# A nanobody against a phosphatase, change by change

The target is a phosphatase, or possibly one domain of it: MIKTIKGDLVKISDETSLFDVYIHGANCQSVMGAGVAAQIARRFPMVYKVDKESKLTPRQKLGKYTSCNFKNSVKHRIHFVNAYTQFTVGMGVQVDYMAIKDSFEAIRTTFGGCKLRFAMPMIGAGLGGGDWTKIKGIAEEVFKHEDMTVIEYDQKL

The starting binder is a 126-residue nanobody: QVQLQESGGGLVQAGGSLRLSCAASERSDSLFLVGWFRQGPGKEREFAAAIIWFSGRTYYADSVKGRFTISRDNDKNTVYLQMNSLKPDDTAVYYCAADFSYVYGRYEEAELYSYWGQGTQVTVSS

A model of the two together, with the target as the first chain:
Amino acid sequence: MIKTIKGDLVKISDETSLFDVYIHGANCQSVMGAGVAAQIARRFPMVYKVDKESKLTPRQKLGKYTSCNFKNSVKHRIHFVNAYTQFTVGMGVQVDYMAIKDSFEAIRTTFGGCKLRFAMPMIGAGLGGGDWTKIKGIAEEVFKHEDMTVIEYDQKL
Amino acid sequence: QVQLQESGGGLVQAGGSLRLSCAASERSDSLFLVGWFRQGPGKEREFAAAIIWFSGRTYYADSVKGRFTISRDNDKNTVYLQMNSLKPDDTAVYYCAADFSYVYGRYEEAELYSYWGQGTQVTVSS
Repeated sequence: MIKTIKGDLVKISDETSLFDVYIHGANCQSVMGAGVAAQIARRFPMVYKVDKESKLTPRQKLGKYTSCNFKNSVKHRIHFVNAYTQFTVGMGVQVDYMAIKDSFEAIRTTFGGCKLRFAMPMIGAGLGGGDWTKIKGIAEEVFKHEDMTVIEYDQKL
Repeated sequence: QVQLQESGGGLVQAGGSLRLSCAASERSDSLFLVGWFRQGPGKEREFAAAIIWFSGRTYYADSVKGRFTISRDNDKNTVYLQMNSLKPDDTAVYYCAADFSYVYGRYEEAELYSYWGQGTQVTVSS
């Protein structure tokens, strides 16, 4: 079962050794200008770089992932994963639930079964909620044999 | 920067075996994907094999499947390509390649590997 904790994913990923693989939802247009994606791009520019320099077309990204790894501020090696869960950016519902499932399955295929500790934000849901119940259900099924934690953003930051 | 150095190439009779080594710099624990590519005379560079460093998961081109085995030794920061049942068509310069990142499913595409060795010649005589 997926555990949920409150916290700042970017701070946790940089300053702790609690998790090994961090997944965030990305669009296929290489835009990391807002929200947690902007914070990731600012703190870990190599995560943006692998997305931008992948040589994939936007269509080739959807339902897949790119990743890189590096040592964080406490010398713990972490993997950061751009899961391509939506084709473009914009107002309204932009997530693609089949792409969420496909990208999560691709990540599990590569990183699963290795005793790694996974973390992710509430991918596809805004801070005020939304279809998170459906997305969490997808994550629970795909990562059912993995150590997955959801980091819910804490506004007391 | 990762530096890759191949060794183990040479001349071998058809049906014989060779083991290639690709030694990575002391930063090999950051590698995600390591592959072997080869370029025969007058041919384009082609994928032979790849391994995901931390898990040991392997991939092979159809042309070498069953004859070649890619493996790694974490203690030596080295990836190996064991080549058995060699044929004259296996004659090529063999290149080790690696990357810190991974695009799911695209392990056969040379342009997605950032670091390359200088290559080692394998010649299979009839």

Residues are numbered sequentially along each chain, not by an antibody scheme. All structures and binding outcomes here are computed predictions, and none is measured.

The site centers on a target strand running from K64 to N69, with R77 and H79 on another strand. Around it lie the target's helical residues V50, A106 and T109 to F111, a loop carrying S54 to L56, and loop residues C114 and L116. The binder's CDR3 pairs with the central strand, while CDR1 and CDR2 approach H79 and F111. Each step changes the template, meaning the best design so far.

## 1. F100N/L112E

In the binder's CDR3, F100 makes a backbone hydrogen bond to target N69, and L112 rests against target K55. The modeled complex suggests that F100N/L112E leaves binding about the same, so the template stays.

N100 keeps the bond, as a main-chain contact can with a different side chain. E112 only grazes K55, and binder Y104 gains contact with target T109. Neither original side chain seems essential.

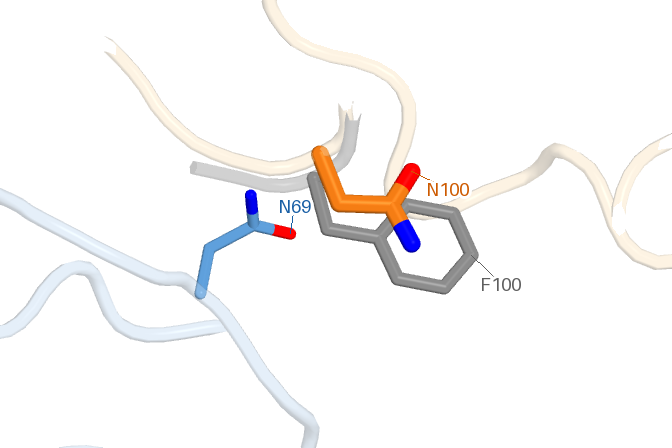
F100N beside target N69, with the old side chain gray, the new one orange and the target blue. Throughout, dashed lines are the polar contacts of just the one model drawn; some don't hold up in repeat predictions, and the text doesn't count them.

## 2. I52G

Binder I52, in CDR2, only brushes target T110. When the I52G variant is assessed, it is predicted to bind far less strongly than the template and is dropped.

The model cannot place this variant with confidence. So faint a contact hardly explains the loss. More likely, isoleucine supports the shape of CDR2, which flexible glycine cannot do.

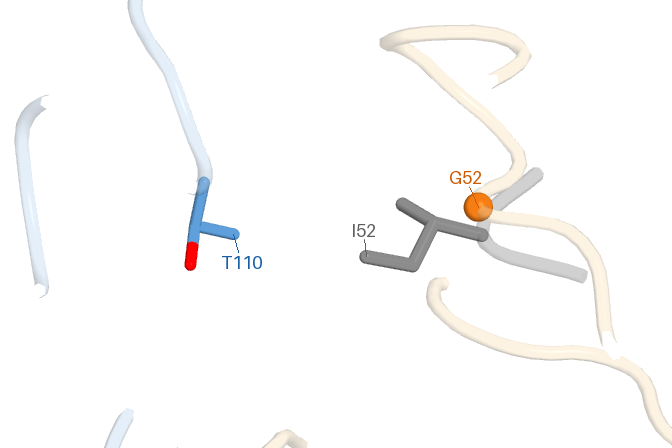
I52G with target T110.

## 3. F32L/V103S

F32 in the binder's CDR1 lies against target H79, T110 and F111. V103 in CDR3 meets target S54, L56 and T66. Swapped into the template, F32L/V103S impairs predicted binding and is not kept.

L32 merely skims target S67, N69 and H79, and S103 retains only L56. Binder S101 loses target C68, though Y104 gains target T109. Both replacements are smaller, and either may leave the interface underfilled.

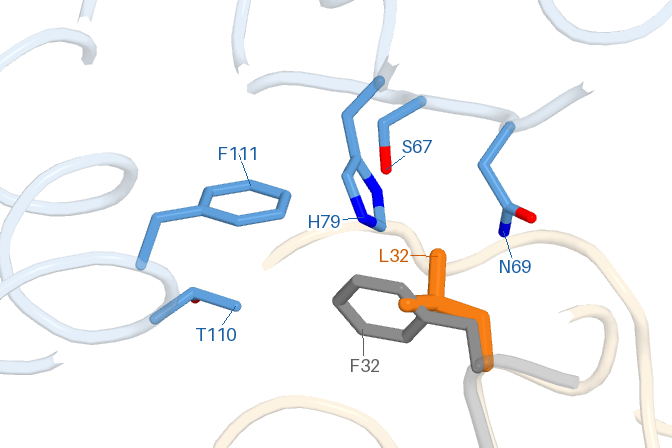
F32L among target S67, N69, H79, T110 and F111.

## 4. V103T/L112Q

Binder V103 sits against target S54, L56 and T66, and binder L112 against target K55. The model suggests that V103T/L112Q tightens binding, and the variant becomes the template.

T103 holds L56 and T66 but gives up S54, while Q112 has no lasting contact with the target. The contacts do not explain the gain. Threonine keeps valine's branched shape and adds a hydroxyl, which may suit these partly polar surroundings, but either change could be responsible.

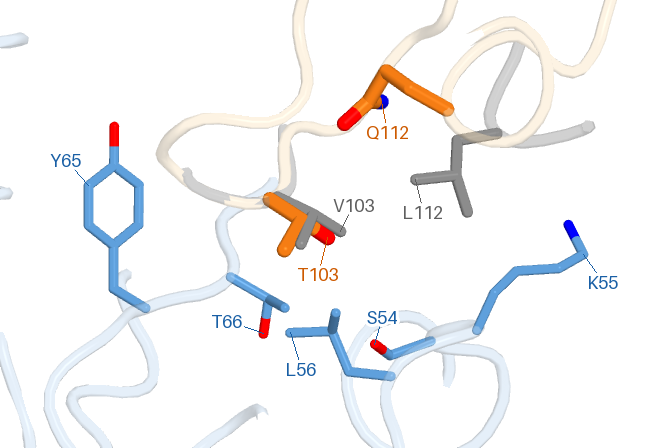
V103T/L112Q near target S54, K55, L56, Y65 and T66.

## 5. R106L

R106 in the binder's CDR3 leans on target L56. The R106L variant is predicted to bind more strongly than the template, and replaces it.

L106 touches the same target leucine, while binder D29 loses a backbone hydrogen bond to target R77. A nonpolar side chain is probably the better partner for L56, and removing a positive charge near target K55 may also help.

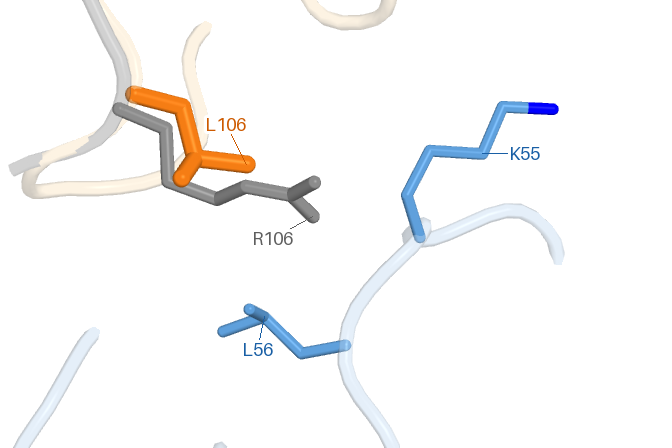
R106L beside target K55 and L56.

## 6. F32L/Y102W

Binder F32 contacts target H79, T110 and F111. In CDR3, Y102 lies against target Y65 and pairs its backbone with that of target S67. Introduced together, F32L/Y102W severely impairs predicted binding, and the template stands.

L32 only brushes target S67 and N69. W102 keeps the backbone pairing but trades Y65 for T110, and binder D29 regains its backbone bond to target R77. Leucine again fails to fill the phenylalanine's place, and the bulky indole may add to the cost.

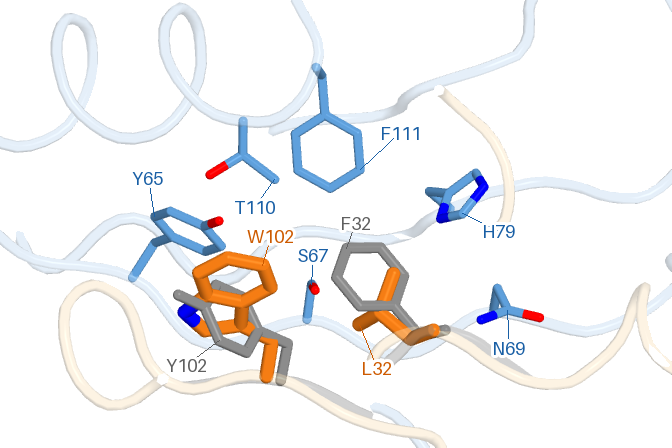
F32L/Y102W with target Y65, S67, N69, H79, T110 and F111.

## 7. S55G

Binder S55, in CDR2, makes glancing contact with target C114. The modeled complex suggests that S55G loosens binding, so it is set aside.

G55 grazes C114 just as serine does, and binder D29 recovers its backbone bond to target R77. These contacts offer no explanation. As at position 52, glycine may make CDR2 too mobile.

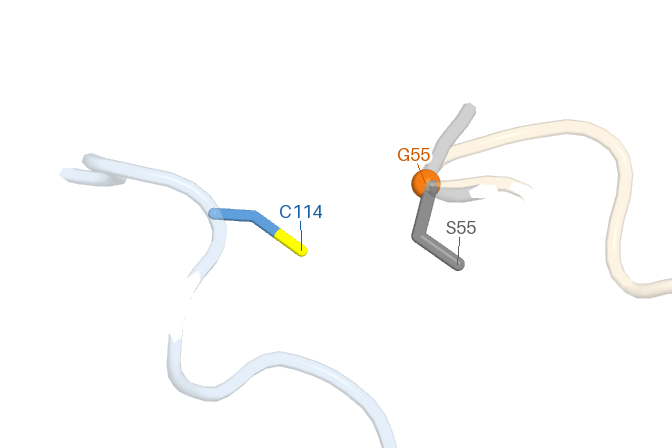
S55G beside target C114.

## 8. D29Y

D29 in the binder's CDR1 forms a salt bridge with target R77. On assessment, the D29Y variant is expected to bind less strongly than the template and is discarded.

Y29 makes only light contact with R77. The likely cause is the lost charge pair, which a neutral ring cannot replace.

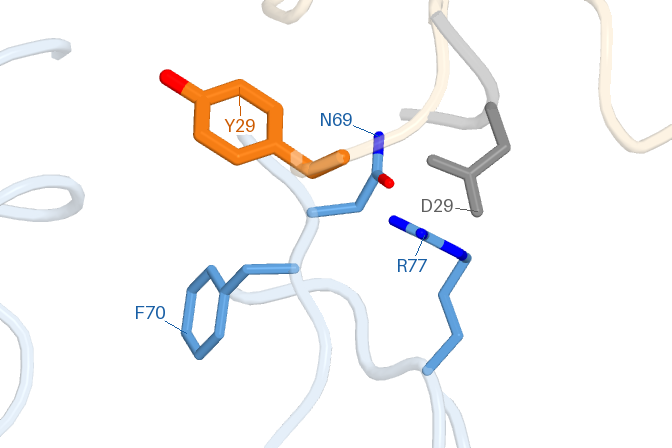
D29Y with target N69, F70 and R77, the old binder overlaid on the new pose.

## 9. F100K/Y107L

Binder F100 has its backbone bond to target N69, while Y107, also in CDR3, makes no consistent contact with the target. Swapped in, F100K/Y107L boosts predicted binding and gives the new template.

K100 keeps the bond, and L107 likewise stays off the target. Elsewhere, binder D29 gains a backbone bond to target R77, and binder S101 settles against target V50. The benefit may be indirect, through the way CDR3 sits, and cannot be assigned to either change.

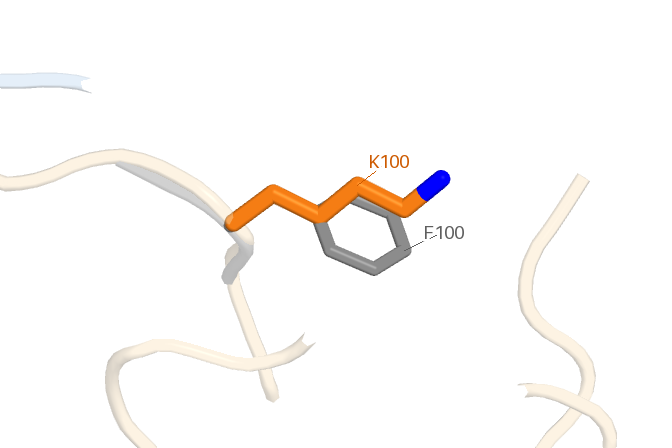
F100K, with no target residue close enough to be drawn.

## 10. T103Y/E111Q

In the binder's CDR3, T103 touches target L56 and T66, and E111 touches target K55. The model suggests that T103Y/E111Q makes little difference to binding, so the template is retained.

Y103 keeps T66 and exchanges L56 for target V50 and S54, while binder S101 loses target C68. Q111 still meets K55. Position 103 apparently has room for a ring, and the charge at 111 seems dispensable, unless the two effects cancel.

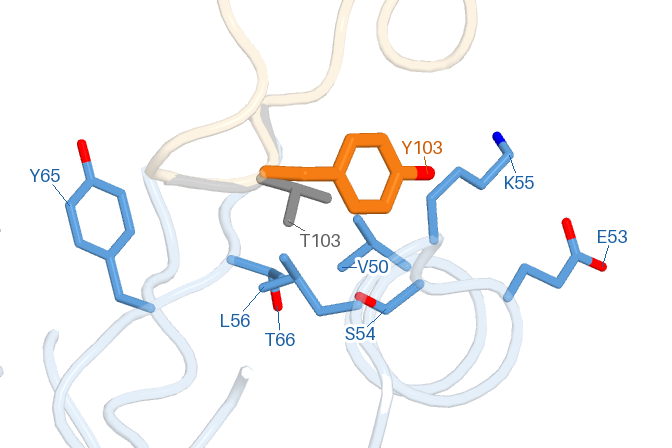
T103Y among target V50, E53, S54, K55, L56, Y65 and T66.

## 11. F32T/Y104W

Binder F32 rests on target H79, T110 and F111. Y104 in CDR3 lies against target K64, Y65 and A106, and pairs its backbone with Y65. The F32T/Y104W variant is predicted to bind less strongly than the template and is not adopted.

T32 gives up those contacts for a hydrogen bond to target N69. W104 keeps the tyrosine's contacts and adds target T109. Binder F54 and Y102 reach target T110 and Y102 gains a backbone bond to target S67, while binder S101 loses target V50. The additions probably fail to repay the loss of the ring at 32, although tryptophan may have its own cost.

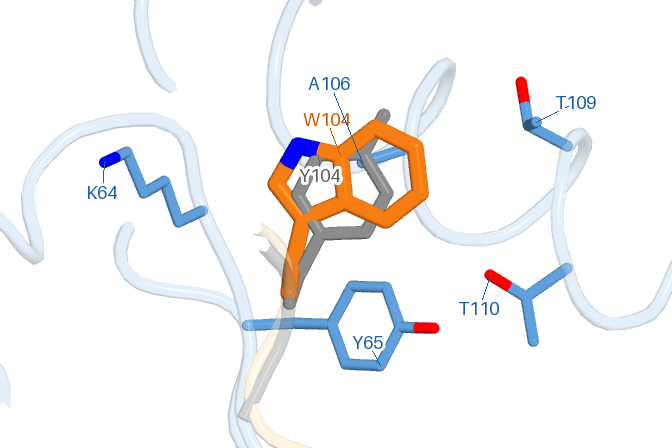
Y104W with target K64, Y65, A106, T109 and T110.

## 12. K100D/Y104M

Binder K100 bonds through the backbone to target N69, and binder Y104 engages target K64, Y65 and A106. Placed in the template, K100D/Y104M impairs predicted binding and is left behind.

Both new residues preserve these contacts, but R57 in the binder's CDR2 loses its hydrogen bond to the backbone of target G112. Methionine may cover the surface less well than a flat ring, or the charge reversal at 100 may be unfavorable. This step cannot separate the two.

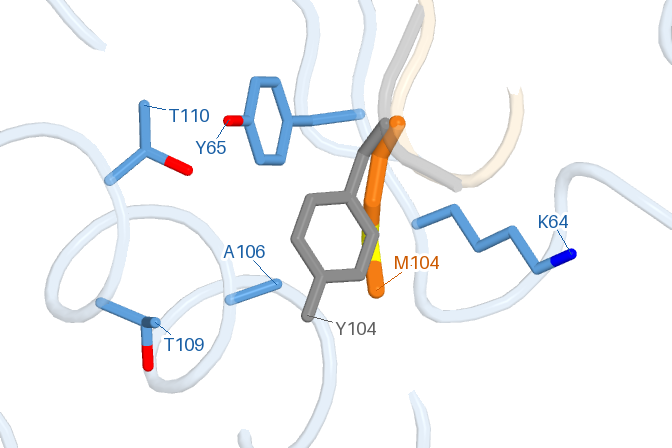
Y104M with target K64, Y65, A106, T109 and T110.

## 13. Y102T/T103V

Binder Y102 contacts target Y65 and pairs with the backbone of target S67, while T103 meets target L56 and T66. The modeled complex suggests that Y102T/T103V greatly loosens binding, and the template stays.

T102 still touches Y65 but loses the backbone pairing, and V103 has no stable contact. Binder S101 leaves target V50 and C68, and binder D29 loses its backbone bond to target R77. Since valine fits at 103 in the starting design, suspicion falls mainly on Y102T, which may unseat this stretch of CDR3.

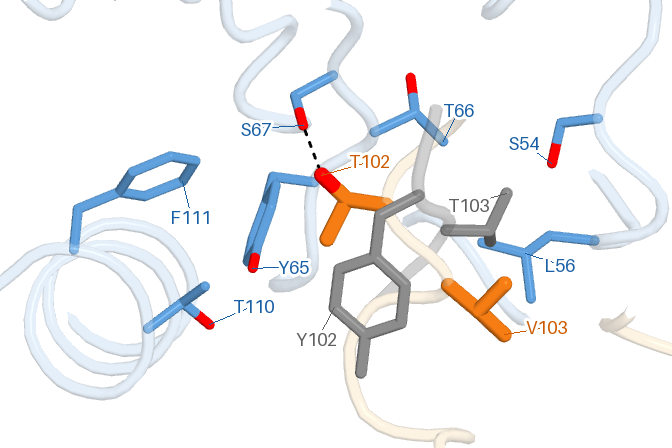
Y102T/T103V with target S54, L56, Y65, T66, S67, T110 and F111.

## 14. F54L/Y104M

F54 in the binder's CDR2 nestles among target H79, F111, C114 and L116, and binder Y104 covers target K64, Y65 and A106. The F54L/Y104M variant is computed to bind less strongly than the template and is passed over.

L54 reaches only F111 and L116, whereas M104 again keeps the tyrosine's contacts. Binder R57 loses its bonds to the backbone of target T110 and G112, and binder S101 loses target V50. Leucine looks too small for this largely nonpolar patch, but Y104M is shared with step 12 and could account for both results.

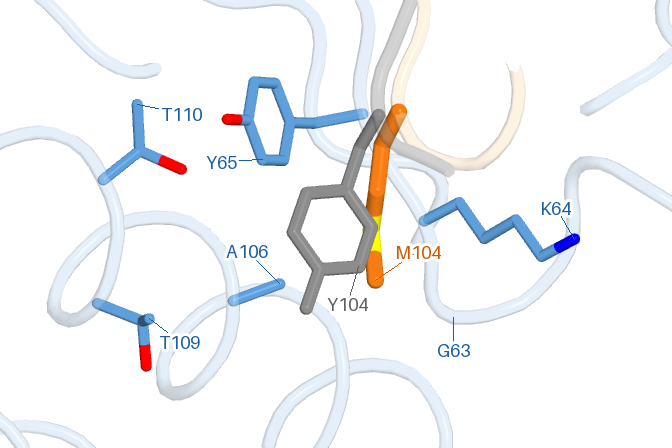
Y104M with target G63, K64, Y65, A106, T109 and T110.

## 15. D29E/Y102F

Binder D29 makes a backbone hydrogen bond to target R77, and binder Y102 engages target Y65 and S67. Swapped into the template, D29E/Y102F leaves predicted binding essentially unaltered and is not carried forward.

F102 keeps both the Y65 contact and the backbone pairing, so the tyrosine hydroxyl seems unnecessary. E29 only skims target N69, K71 and R77. Unlike tyrosine in step 8, it keeps a negative charge near these basic residues, which may be enough.

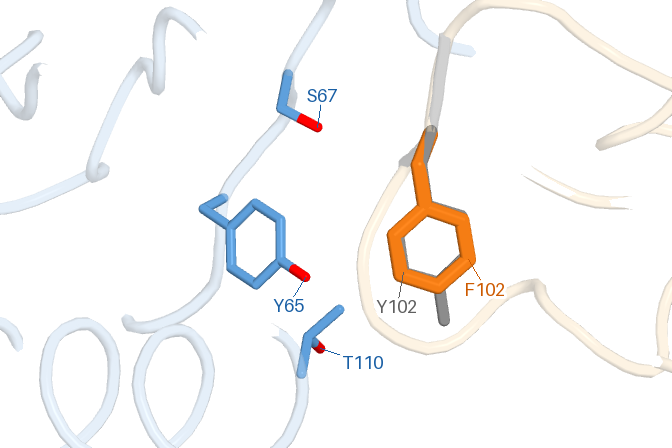
Y102F with target Y65, S67 and T110.

## 16. Y104K/L106N

Binder Y104 lies against target K64, Y65 and A106, with its backbone paired to Y65, and binder L106 touches target L56. The model suggests that Y104K/L106N loosens binding sharply, so the template is unchanged.

K104 abandons the strand for L56, and N106 loses regular contact with the target. Binder F32, F54 and S101 lose target H79, C114 and V50, respectively. Binder S55 gains target C114, and binder T103 gains a backbone bond to target S54. The whole pose seems to shift, perhaps because lysine is repelled by K64 and asparagine poorly matches L56.

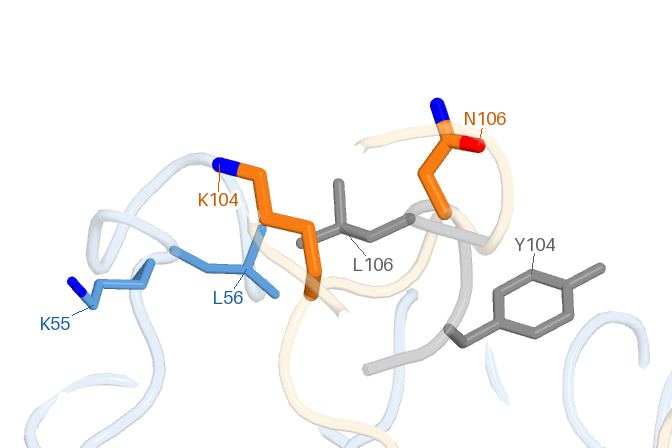
Y104K/L106N near target K55 and L56, the old binder overlaid on the new pose.

## The resulting design

The best design is the template from step 9: QVQLQESGGGLVQAGGSLRLSCAASERSDSLFLVGWFRQGPGKEREFAAAIIWFSGRTYYADSVKGRFTISRDNDKNTVYLQMNSLKPDDTAVYYCAADKSYTYGLLEEAEQYSYWGQGTQVTVSS

It carries F100K/V103T/R106L/Y107L/L112Q, all in CDR3. It is predicted to bind far more strongly than the starting nanobody, and its interface is modeled with confidence.

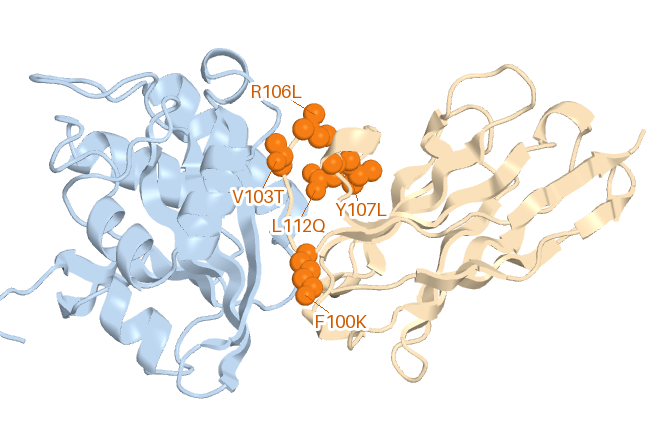
The final complex, with the target pale blue, the binder pale orange and the side chains that differ from the start as orange spheres.

## What this target wants from a binder

The predictions favor a CDR3 whose positions 102 and 104 pair, backbone to backbone, with target S67 and Y65. They favor tyrosine or phenylalanine at binder 102, tyrosine at 104, and leucine at 106 against target L56. Binder 100 and 103 are more permissive, with lysine and threonine in the best design.

Beyond CDR3, they favor phenylalanine at binder 32 and 54 to cover the patch around target H79 and F111, and an acid at 29 near target R77. Binder R57, never varied, bonds to the target backbone at T109, T110 and G112.

The predictions argue against glycine at binder 52 or 55 and against tyrosine at 29. They also disfavor smaller residues at 32, 54 and 102, tryptophan at 102, and the replacements tried at 104, although that evidence comes only from paired changes.